# Sequential mutation of a nanobody against an EexN family lipoprotein

The target was an EexN family lipoprotein from *Sphingopyxis*, and the binder was a nanobody.

Target sequence: MTLAIAVTLAACGRSEPRSLQYFESHLEEARDIVAACEDDTHRGDECQNASIAVETAEAREKFKRFRGK

Starting nanobody, numbered sequentially from its first residue: QVQLQESGGGLVQPGGSLRLSCSASGSLSNIFLVGWYRQALGKQRELVANIFINGVTDYIDSVKGRFTISRDNAKNMVYLQMNSLKPEDTAVYFCNARGLRLNPELRGKEYWGQGTQVTVSS

Folding the sequences together gives this model.
């Protein structure tokens, strides 16, 4: 079962966009994707997902510094 | 392109409640971050609460547990439920919306409403 599933995924060659949840837990990768989207070398749903993850983290970090004052 | 309108302000006694509404003329589903700010007479405008497109929320310590921000993208509405109001909550409350930098239509643009007065006085 597992081997057949793995072979099917490889045989299709298709992958779904990495999710918002994925990028929220992989911020370094999300930042790389955002940079590629800014340069038009990457496109599709990953651009929005990675952008949400990165901009949320940035905004929350600014909020934390504001609260510390 | 996006216009915000606040409502729900008014005069209320200490301990009372108010629900502020922010309606948007454009689609909130494209709006990354919505926040409520307030400005008391003679003071700087301060963030009170915000809500991200993914549902994450933040509150300043002085309102945590008393205020709740929520959004309803289908109705293009953002709300601030304010409970246990205190005189120090007296201010003009503003709705603020910002788009993602990568959104081609919004490009990170920021929009402000005109404000609604909240007065907490005995």
């Amino acid at each position: 079962m597992t081997l057949a599933i793995a072979v099917t995924l490889a045989a299709c060659g298709r992958s779904e966009p990495r999710s918002l949840q994925y990028f929220e837990s992989h911020l370094e990768e999300a930042r790389d994707i955002v940079a590629a989207c800014e340069d038009d070398t990457h496109r599709g749903d990953e651009c929005q997902n990675a952008s949400i993850a990165v901009e949320t983290a940035e905004a929350r970090e600014k909020f934390k510094r504001f609260r510390g004052k | 392109q996006v216009q915000l309108q606040e409502s729900g302000g008014g005069l209320v006694q200490p301990g009372g409640s108010l629900r502020l509404s922010c309606s948007a003329s454009g689609s909130l589903s494209n709006i990354f971050l919505v926040g409520w700010y307030r400005q008391a007479l003679g003071k700087q405008r301060e963030l009170v609460a915000n809500i991200f497109i993914n549902g994450v929320t933040d509150y300043i310590d002085s309102v945590k547990g008393r205020f709740t921000i929520s959004r309803d993208n289908a109705k293009n509405m953002v709300y601030l439920q304010m409970n246990s109001l205190k005189p120090e909550d007296t201010a003009v409350y503003f709705c603020n919306a910002r788009g993602l930098r990568l959104n081609p239509e919004l490009r990170g643009k920021e929009y402000w409403g005109q404000g609604t007065q909240v007065t907490v006085s005995s």

All structures and outcomes below were computed, not measured: each mutation was judged by how favorable a structure prediction model found the resulting interface compared with that of the baseline, the best design so far.

## 1. D58N

The first mutation replaced the aspartate at position 58, in CDR2, with asparagine. Predicted binding to the target after D58N was reduced, and by a large margin, so the starting design remained the baseline.

In the baseline, the binder's D58 formed a salt bridge with the target's R60 and also lay against the target's F63. The model did not settle on a reliable placement for N58, so its new contacts could not be read. Asparagine is close to aspartate in size but carries no charge, so the loss of the ionic partner for R60 is a likely reason for the drop.

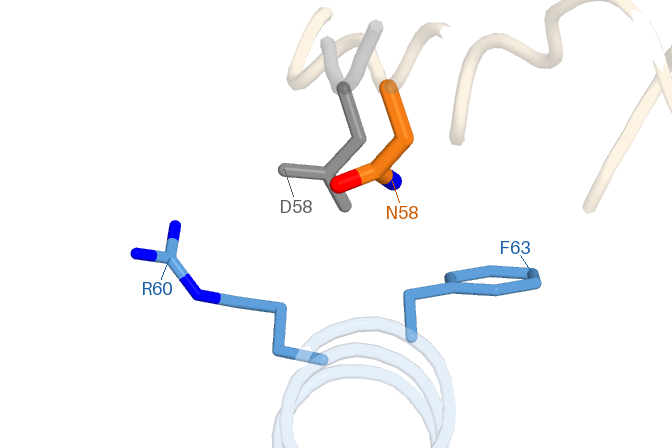
Close-up of D58N, with the old side chain in gray, the new one in orange and the target's R60 and F63 in blue. Throughout, dashed lines are the polar contacts of just the one model drawn; the discussion ignores those that don't recur across predictions.

## 2. L102F

In CDR3, the leucine at position 102 was changed to phenylalanine. Against the target, the L102F variant was predicted to perform better than the baseline, and it became the new baseline.

L102 had rested against the target's E38 and S51. F102 kept both and extended to V34, C37, C47 and Q48. The gain came with some rearrangement: the binder's R98 lost its salt bridge with E55, while L100 gave up S51 and E55 and moved against Q48. The larger aromatic side chain probably covered more of the target's surface, which may have outweighed those losses.

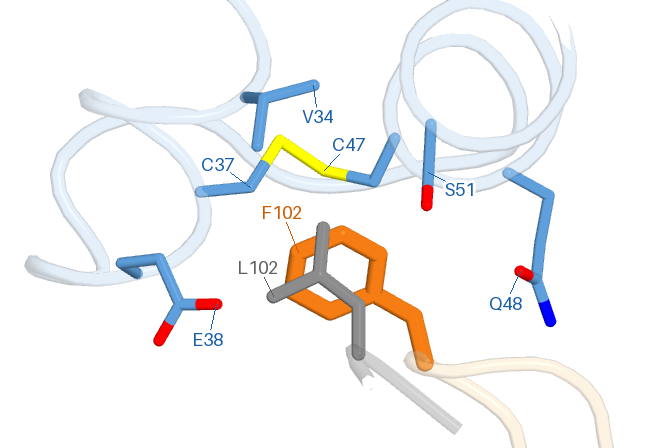
Close-up of L102F, showing the target's V34, C37, E38, C47, Q48 and S51.

## 3. L33I, D58N and F102L

Three mutations were made together: L33I in CDR1, D58N in CDR2, and F102L in CDR3, which undid the change from the previous step. The triple variant's engagement with the target was predicted to fade severely, and the baseline was kept.

L33 had made no steady contact with the target. D58 held its salt bridge with R60 and its place against F63, while F102 covered the patch from V34 to S51. No dependable arrangement was predicted for any of the three replacements. The loss of charge at 58 and of aromatic surface at 102 may both have contributed, but this variant cannot divide the blame among its mutations.

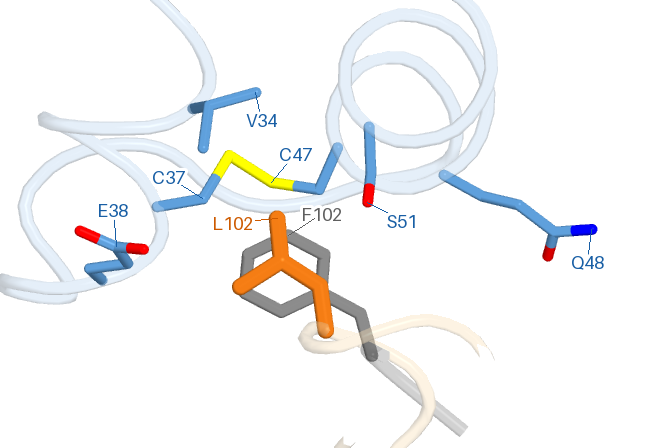
Close-up of F102L, showing the target's V34, C37, E38, C47, Q48 and S51.

## 4. D58W

Position 58 was tested again, this time with tryptophan. The binder was altered by D58W, and its predicted grip on the target was greatly loosened; the baseline stood.

The aspartate's salt bridge with R60 and its contact with F63 were again at stake, and again the model offered no trustworthy position for the new side chain. Tryptophan is large and aromatic, which might seem suited to a neighbor such as F63, but it is uncharged. Like asparagine, it could not replace the negative charge facing R60, which is the simplest inference that covers both results.

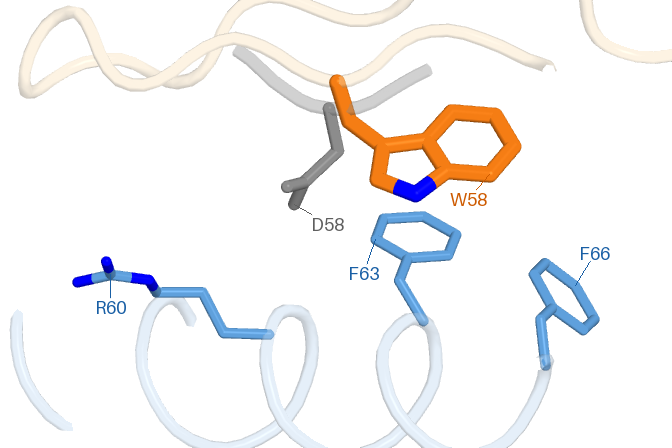
Close-up of D58W, showing the target's R60, F63 and F66.

## 5. F102Q

The phenylalanine at position 102 in CDR3 was exchanged for glutamine. The thing to know about F102Q is that it was predicted to weaken the interaction with the target, plainly though not drastically. The baseline was unchanged.

Of the six target residues that F102 had covered, Q102 kept only S51. Neighboring residues partly adjusted: L100 returned to E55 but left Q48, and R101 gained a backbone hydrogen bond to E55 and a salt bridge with E58 while losing its salt bridge with E38. These new contacts evidently did not compensate in the model. Glutamine is polar and lacks an aromatic ring, so it was probably a poorer cover for this patch.

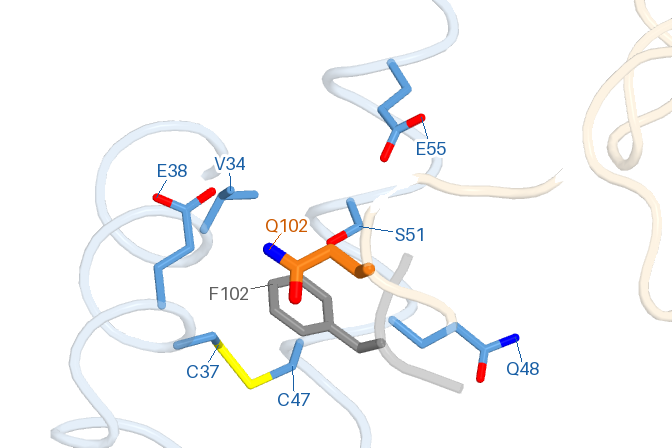
Close-up of F102Q, showing the target's V34, C37, E38, C47, Q48, S51 and E55.

## 6. I53P

In CDR2, the isoleucine at position 53 was replaced by proline. With I53P in place, the binder was expected to bind the target much worse, and the mutation was not carried forward.

I53 had sat against the target's I52, a pairing of two hydrophobic side chains. The predicted placement of P53 was too uncertain to show what became of that contact. Proline restricts the backbone, so it may have disturbed the loop as well as removing the isoleucine side chain.

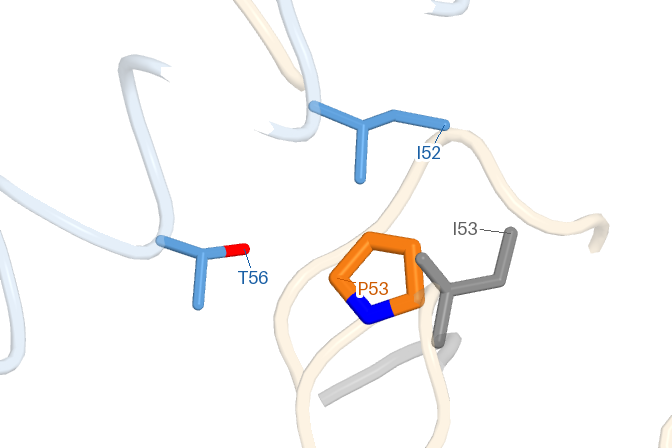
Close-up of I53P, showing the target's I52 and T56.

## 7. V56R

The valine at position 56, also in CDR2, was changed to arginine. Predicted binding to the target after V56R was essentially unchanged, and the baseline was retained.

V56 had lain against the target's R60. R56 instead brought a second positive charge close to that same residue. Like charges repel, so a penalty might have been expected, yet none appeared. The contacts do not explain why the change was tolerated.

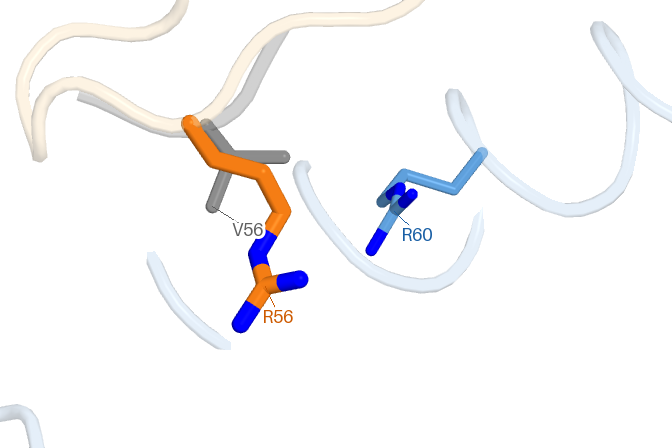
Close-up of V56R, showing the target's R60.

## 8. F32L

The phenylalanine at position 32, in CDR1, was replaced by leucine. Against the target, the F32L variant was predicted to perform better than the baseline, and L32 was carried forward.

F32 had touched the target's I52, E55 and T56. L32 kept I52 and E55 but lost T56. The improvement therefore did not come with a wider set of contacts at this position, and the listed interactions do not account for it. Leucine is smaller but still hydrophobic, so it may simply have fitted this spot better.

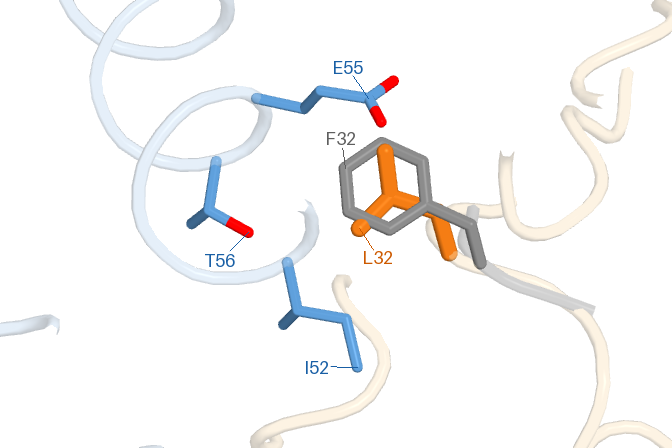
Close-up of F32L, showing the target's I52, E55 and T56.

## 9. R101H

In CDR3, the arginine at position 101 was changed to histidine. The R101H variant's engagement with the target was predicted to fade by a large margin, leaving the baseline as it was.

R101 had formed salt bridges with the target's E38 and E55 and had also lain against E55. H101 kept only a backbone hydrogen bond to E55. F102 gained a backbone hydrogen bond to E55 as well, but lost V34, while L32 lost I52 and L100 lost Q48. Histidine is smaller than arginine and usually mostly uncharged near neutral pH, so it was probably a weaker partner for the target's glutamates.

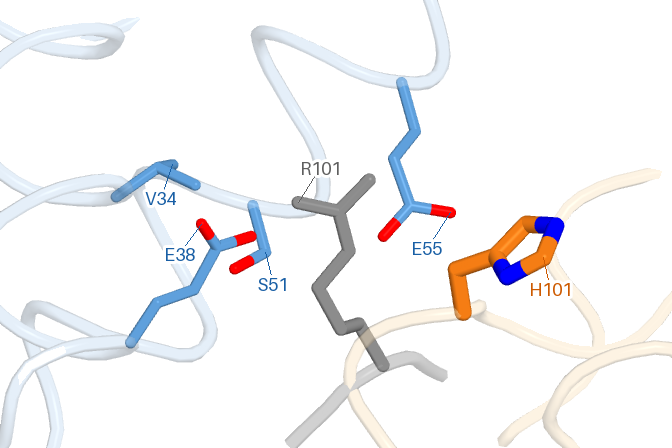
Close-up of R101H, showing the target's V34, E38, S51 and E55.

## 10. N103D

The asparagine at position 103, in CDR3, was changed to aspartate. The binder was altered by N103D, but its predicted grip on the target was kept much as it was, and the baseline did not change.

N103 had made only marginal contact with the target's Q48, and D103 did the same. The mutation added a negative charge, but at a position so lightly engaged it probably had little to act on.

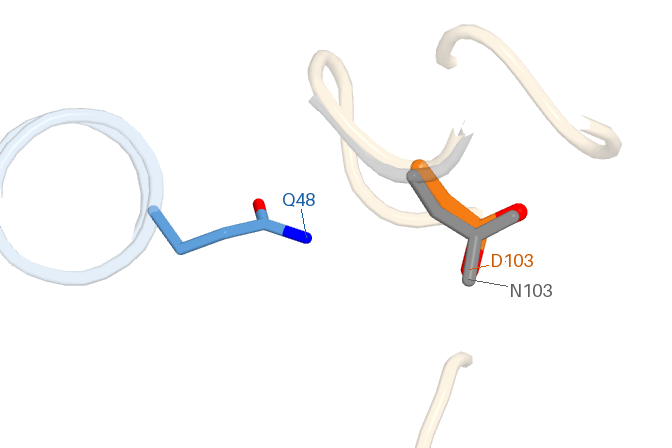
Close-up of N103D, showing the target's Q48.

## 11. F52Y

The phenylalanine at position 52, in CDR2, was changed to tyrosine. The thing to know about F52Y is that it was predicted to strengthen the interaction with the target, and Y52 joined the baseline.

Both side chains lay against the target's T56, A59 and R60. Changes appeared elsewhere: L32 exchanged I52 for T56, N50 reached F63, and R101 gained a backbone hydrogen bond to E55 while losing its salt bridge with E38. L100 also left Q48. Tyrosine keeps the aromatic ring and adds a polar hydroxyl, which may suit a surface that mixes polar and nonpolar groups, although no new hydrogen bond from Y52 was predicted.

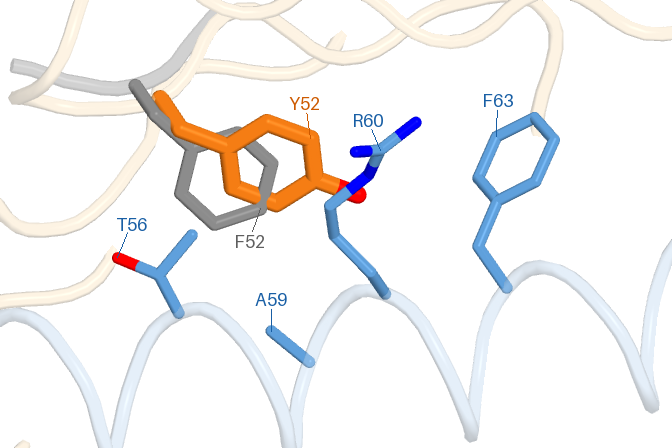
Close-up of F52Y, showing the target's T56, A59, R60 and F63.

## 12. L32E, I53T and R101S

This step combined L32E in CDR1, I53T in CDR2 and R101S in CDR3. With all three in place, the binder was expected to bind the target much worse, and none was kept.

L32 had rested against E55 and T56; E32 stayed against E55 but set two negative charges near each other. T53 still touched I52, as I53 had. S101 retained the backbone hydrogen bond to E55 and added one from its side chain, but the arginine's salt bridge with E58 was gone. F102 also lost its backbone hydrogen bond to E55. Together, the mutations made the binder more negative where it faced target glutamates, a plausible cause of the loss, though their separate effects remain unknown.

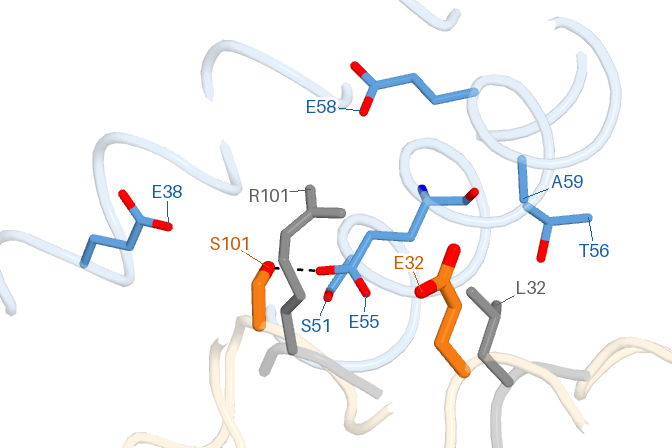
Close-up of R101S and L32E, showing the target's E38, S51, E55, T56, E58 and A59.

## 13. V56A, G99P and P104R

Three mutations were again made together: V56A in CDR2, with G99P and P104R in CDR3. Predicted binding to the target after this combination was improved, and all three were carried into the baseline.

A56 remained against R60, and P99, like G99 before it, only grazed E55. P104 had made no steady contact, whereas R104 formed a salt bridge with the target's E38. Elsewhere, R107 also paired with E38, L100 reached E55, and T57 formed a backbone hydrogen bond to R60. The new positive charge opposite E38 offers a reasonable explanation, but no variant tested these mutations separately, so the credit stays shared.

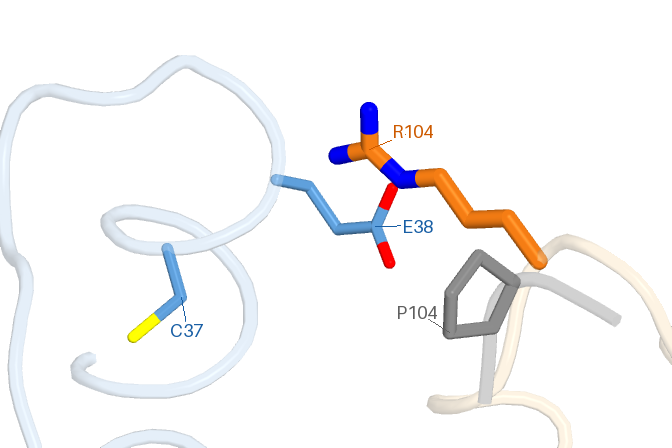
Close-up of P104R, showing the target's C37 and E38.

## 14. D58N, L100S and R101K

D58N in CDR2 was combined with L100S and R101K in CDR3. Against the target, this variant was predicted to perform far worse than the baseline, which was left intact.

D58 had paired with R60 and lain against F63, L100 had covered I52 and E55, and R101 had engaged E55 and E58. None of the replacements could be placed with confidence. Lysine preserves the positive charge at 101, but asparagine removes the negative charge at 58 and serine replaces a hydrophobic side chain with a small polar one. Those two losses may have mattered, but the combination does not show how much each mutation cost.

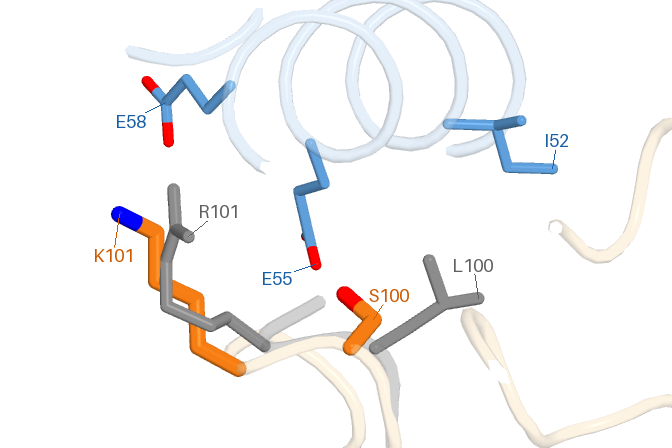
Close-up of R101K and L100S, with the variant laid onto the earlier design's pose and the target's I52, E55 and E58 shown.

## 15. D58N

D58N was then tried alone on the current baseline. The variant's engagement with the target was predicted to fade strongly, and D58 was retained.

This time the contacts could be read. N58 still lay against F63, but the salt bridge with R60 was missing, and the neighboring T57 had lost its backbone hydrogen bond to R60. Because contact with F63 survived, the loss of negative charge opposite R60 is the likeliest reason for the decline.

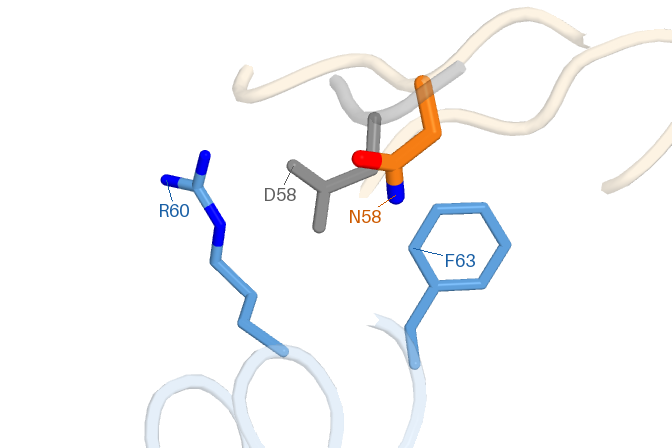
Close-up of D58N on the later baseline, showing the target's R60 and F63.

## 16. Y59F

The tyrosine at position 59, in CDR2, was changed to phenylalanine. The binder was altered by Y59F, but its predicted grip on the target was kept about as it was, so the baseline stood.

Y59 had made only light contact with the target's F63 and R67. F59 kept the faint touch on F63 but not the one on R67, and the binder's D61 lost its salt bridge with R67. The tyrosine's hydroxyl was probably of little consequence at this lightly engaged position. Why losing the D61 salt bridge carried no visible cost is not clear from the contacts.

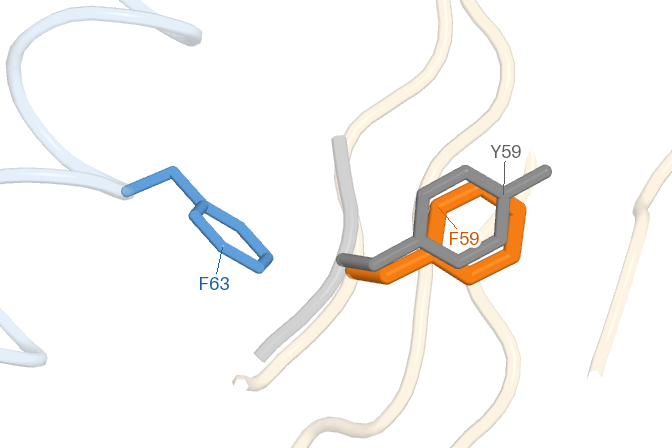
Close-up of Y59F, showing the target's F63.

## The final design

The best design overall was the baseline established in step 13. It carried F32L, F52Y, V56A, G99P, L102F and P104R, and was predicted to bind far better than the starting nanobody.

Final nanobody: QVQLQESGGGLVQPGGSLRLSCSASGSLSNILLVGWYRQALGKQRELVANIYINGATDYIDSVKGRFTISRDNAKNMVYLQMNSLKPEDTAVYFCNARPLRFNRELRGKEYWGQGTQVTVSS

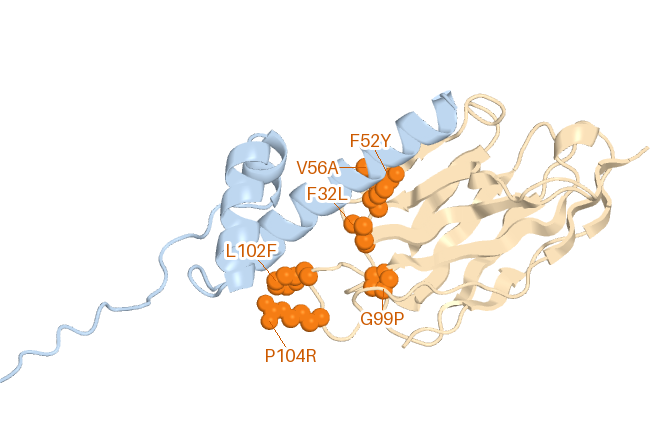
The whole final complex, with the target in pale blue, the binder in pale orange and the side chains that differ from the start as orange spheres.

## What this target wants from a binder

The predictions favor a binder that matches the target's charges while covering the hydrophobic and mixed surfaces between them. The clearest requirement was a negative side chain at position 58, opposite the target's R60. Aspartate served there; asparagine and tryptophan did not, and asparagine failed even when it kept contact with F63.

Position 101 favored arginine, facing the glutamates E55 and E58 and, in some baselines, E38. Histidine alone was much worse. Serine and lysine appeared only in failing combinations, so their individual effects are unresolved. Arginine at 104, paired with E38, looks promising but was tested only alongside V56A and G99P.

Position 102 favored a broad aromatic side chain: phenylalanine improved on leucine, and glutamine was worse than phenylalanine. Position 52 favored tyrosine over phenylalanine, and position 32 favored leucine over phenylalanine, though the contacts did not fully explain either preference. At position 53, isoleucine against the target's I52 is worth keeping and proline is best avoided; threonine was tested only in a failing combination. Leucine at 100 also covers I52 and E55, but its replacement by serine was never isolated.

Positions 56, 59 and 103 were more forgiving, since V56R, Y59F and N103D each left the prediction nearly unchanged. The main things to avoid are neutralizing D58, weakening the positive charge at 101, and giving up the aromatic cover at 102. Placing negative charge near E55 also looks unwise, though that rests on a single combined variant.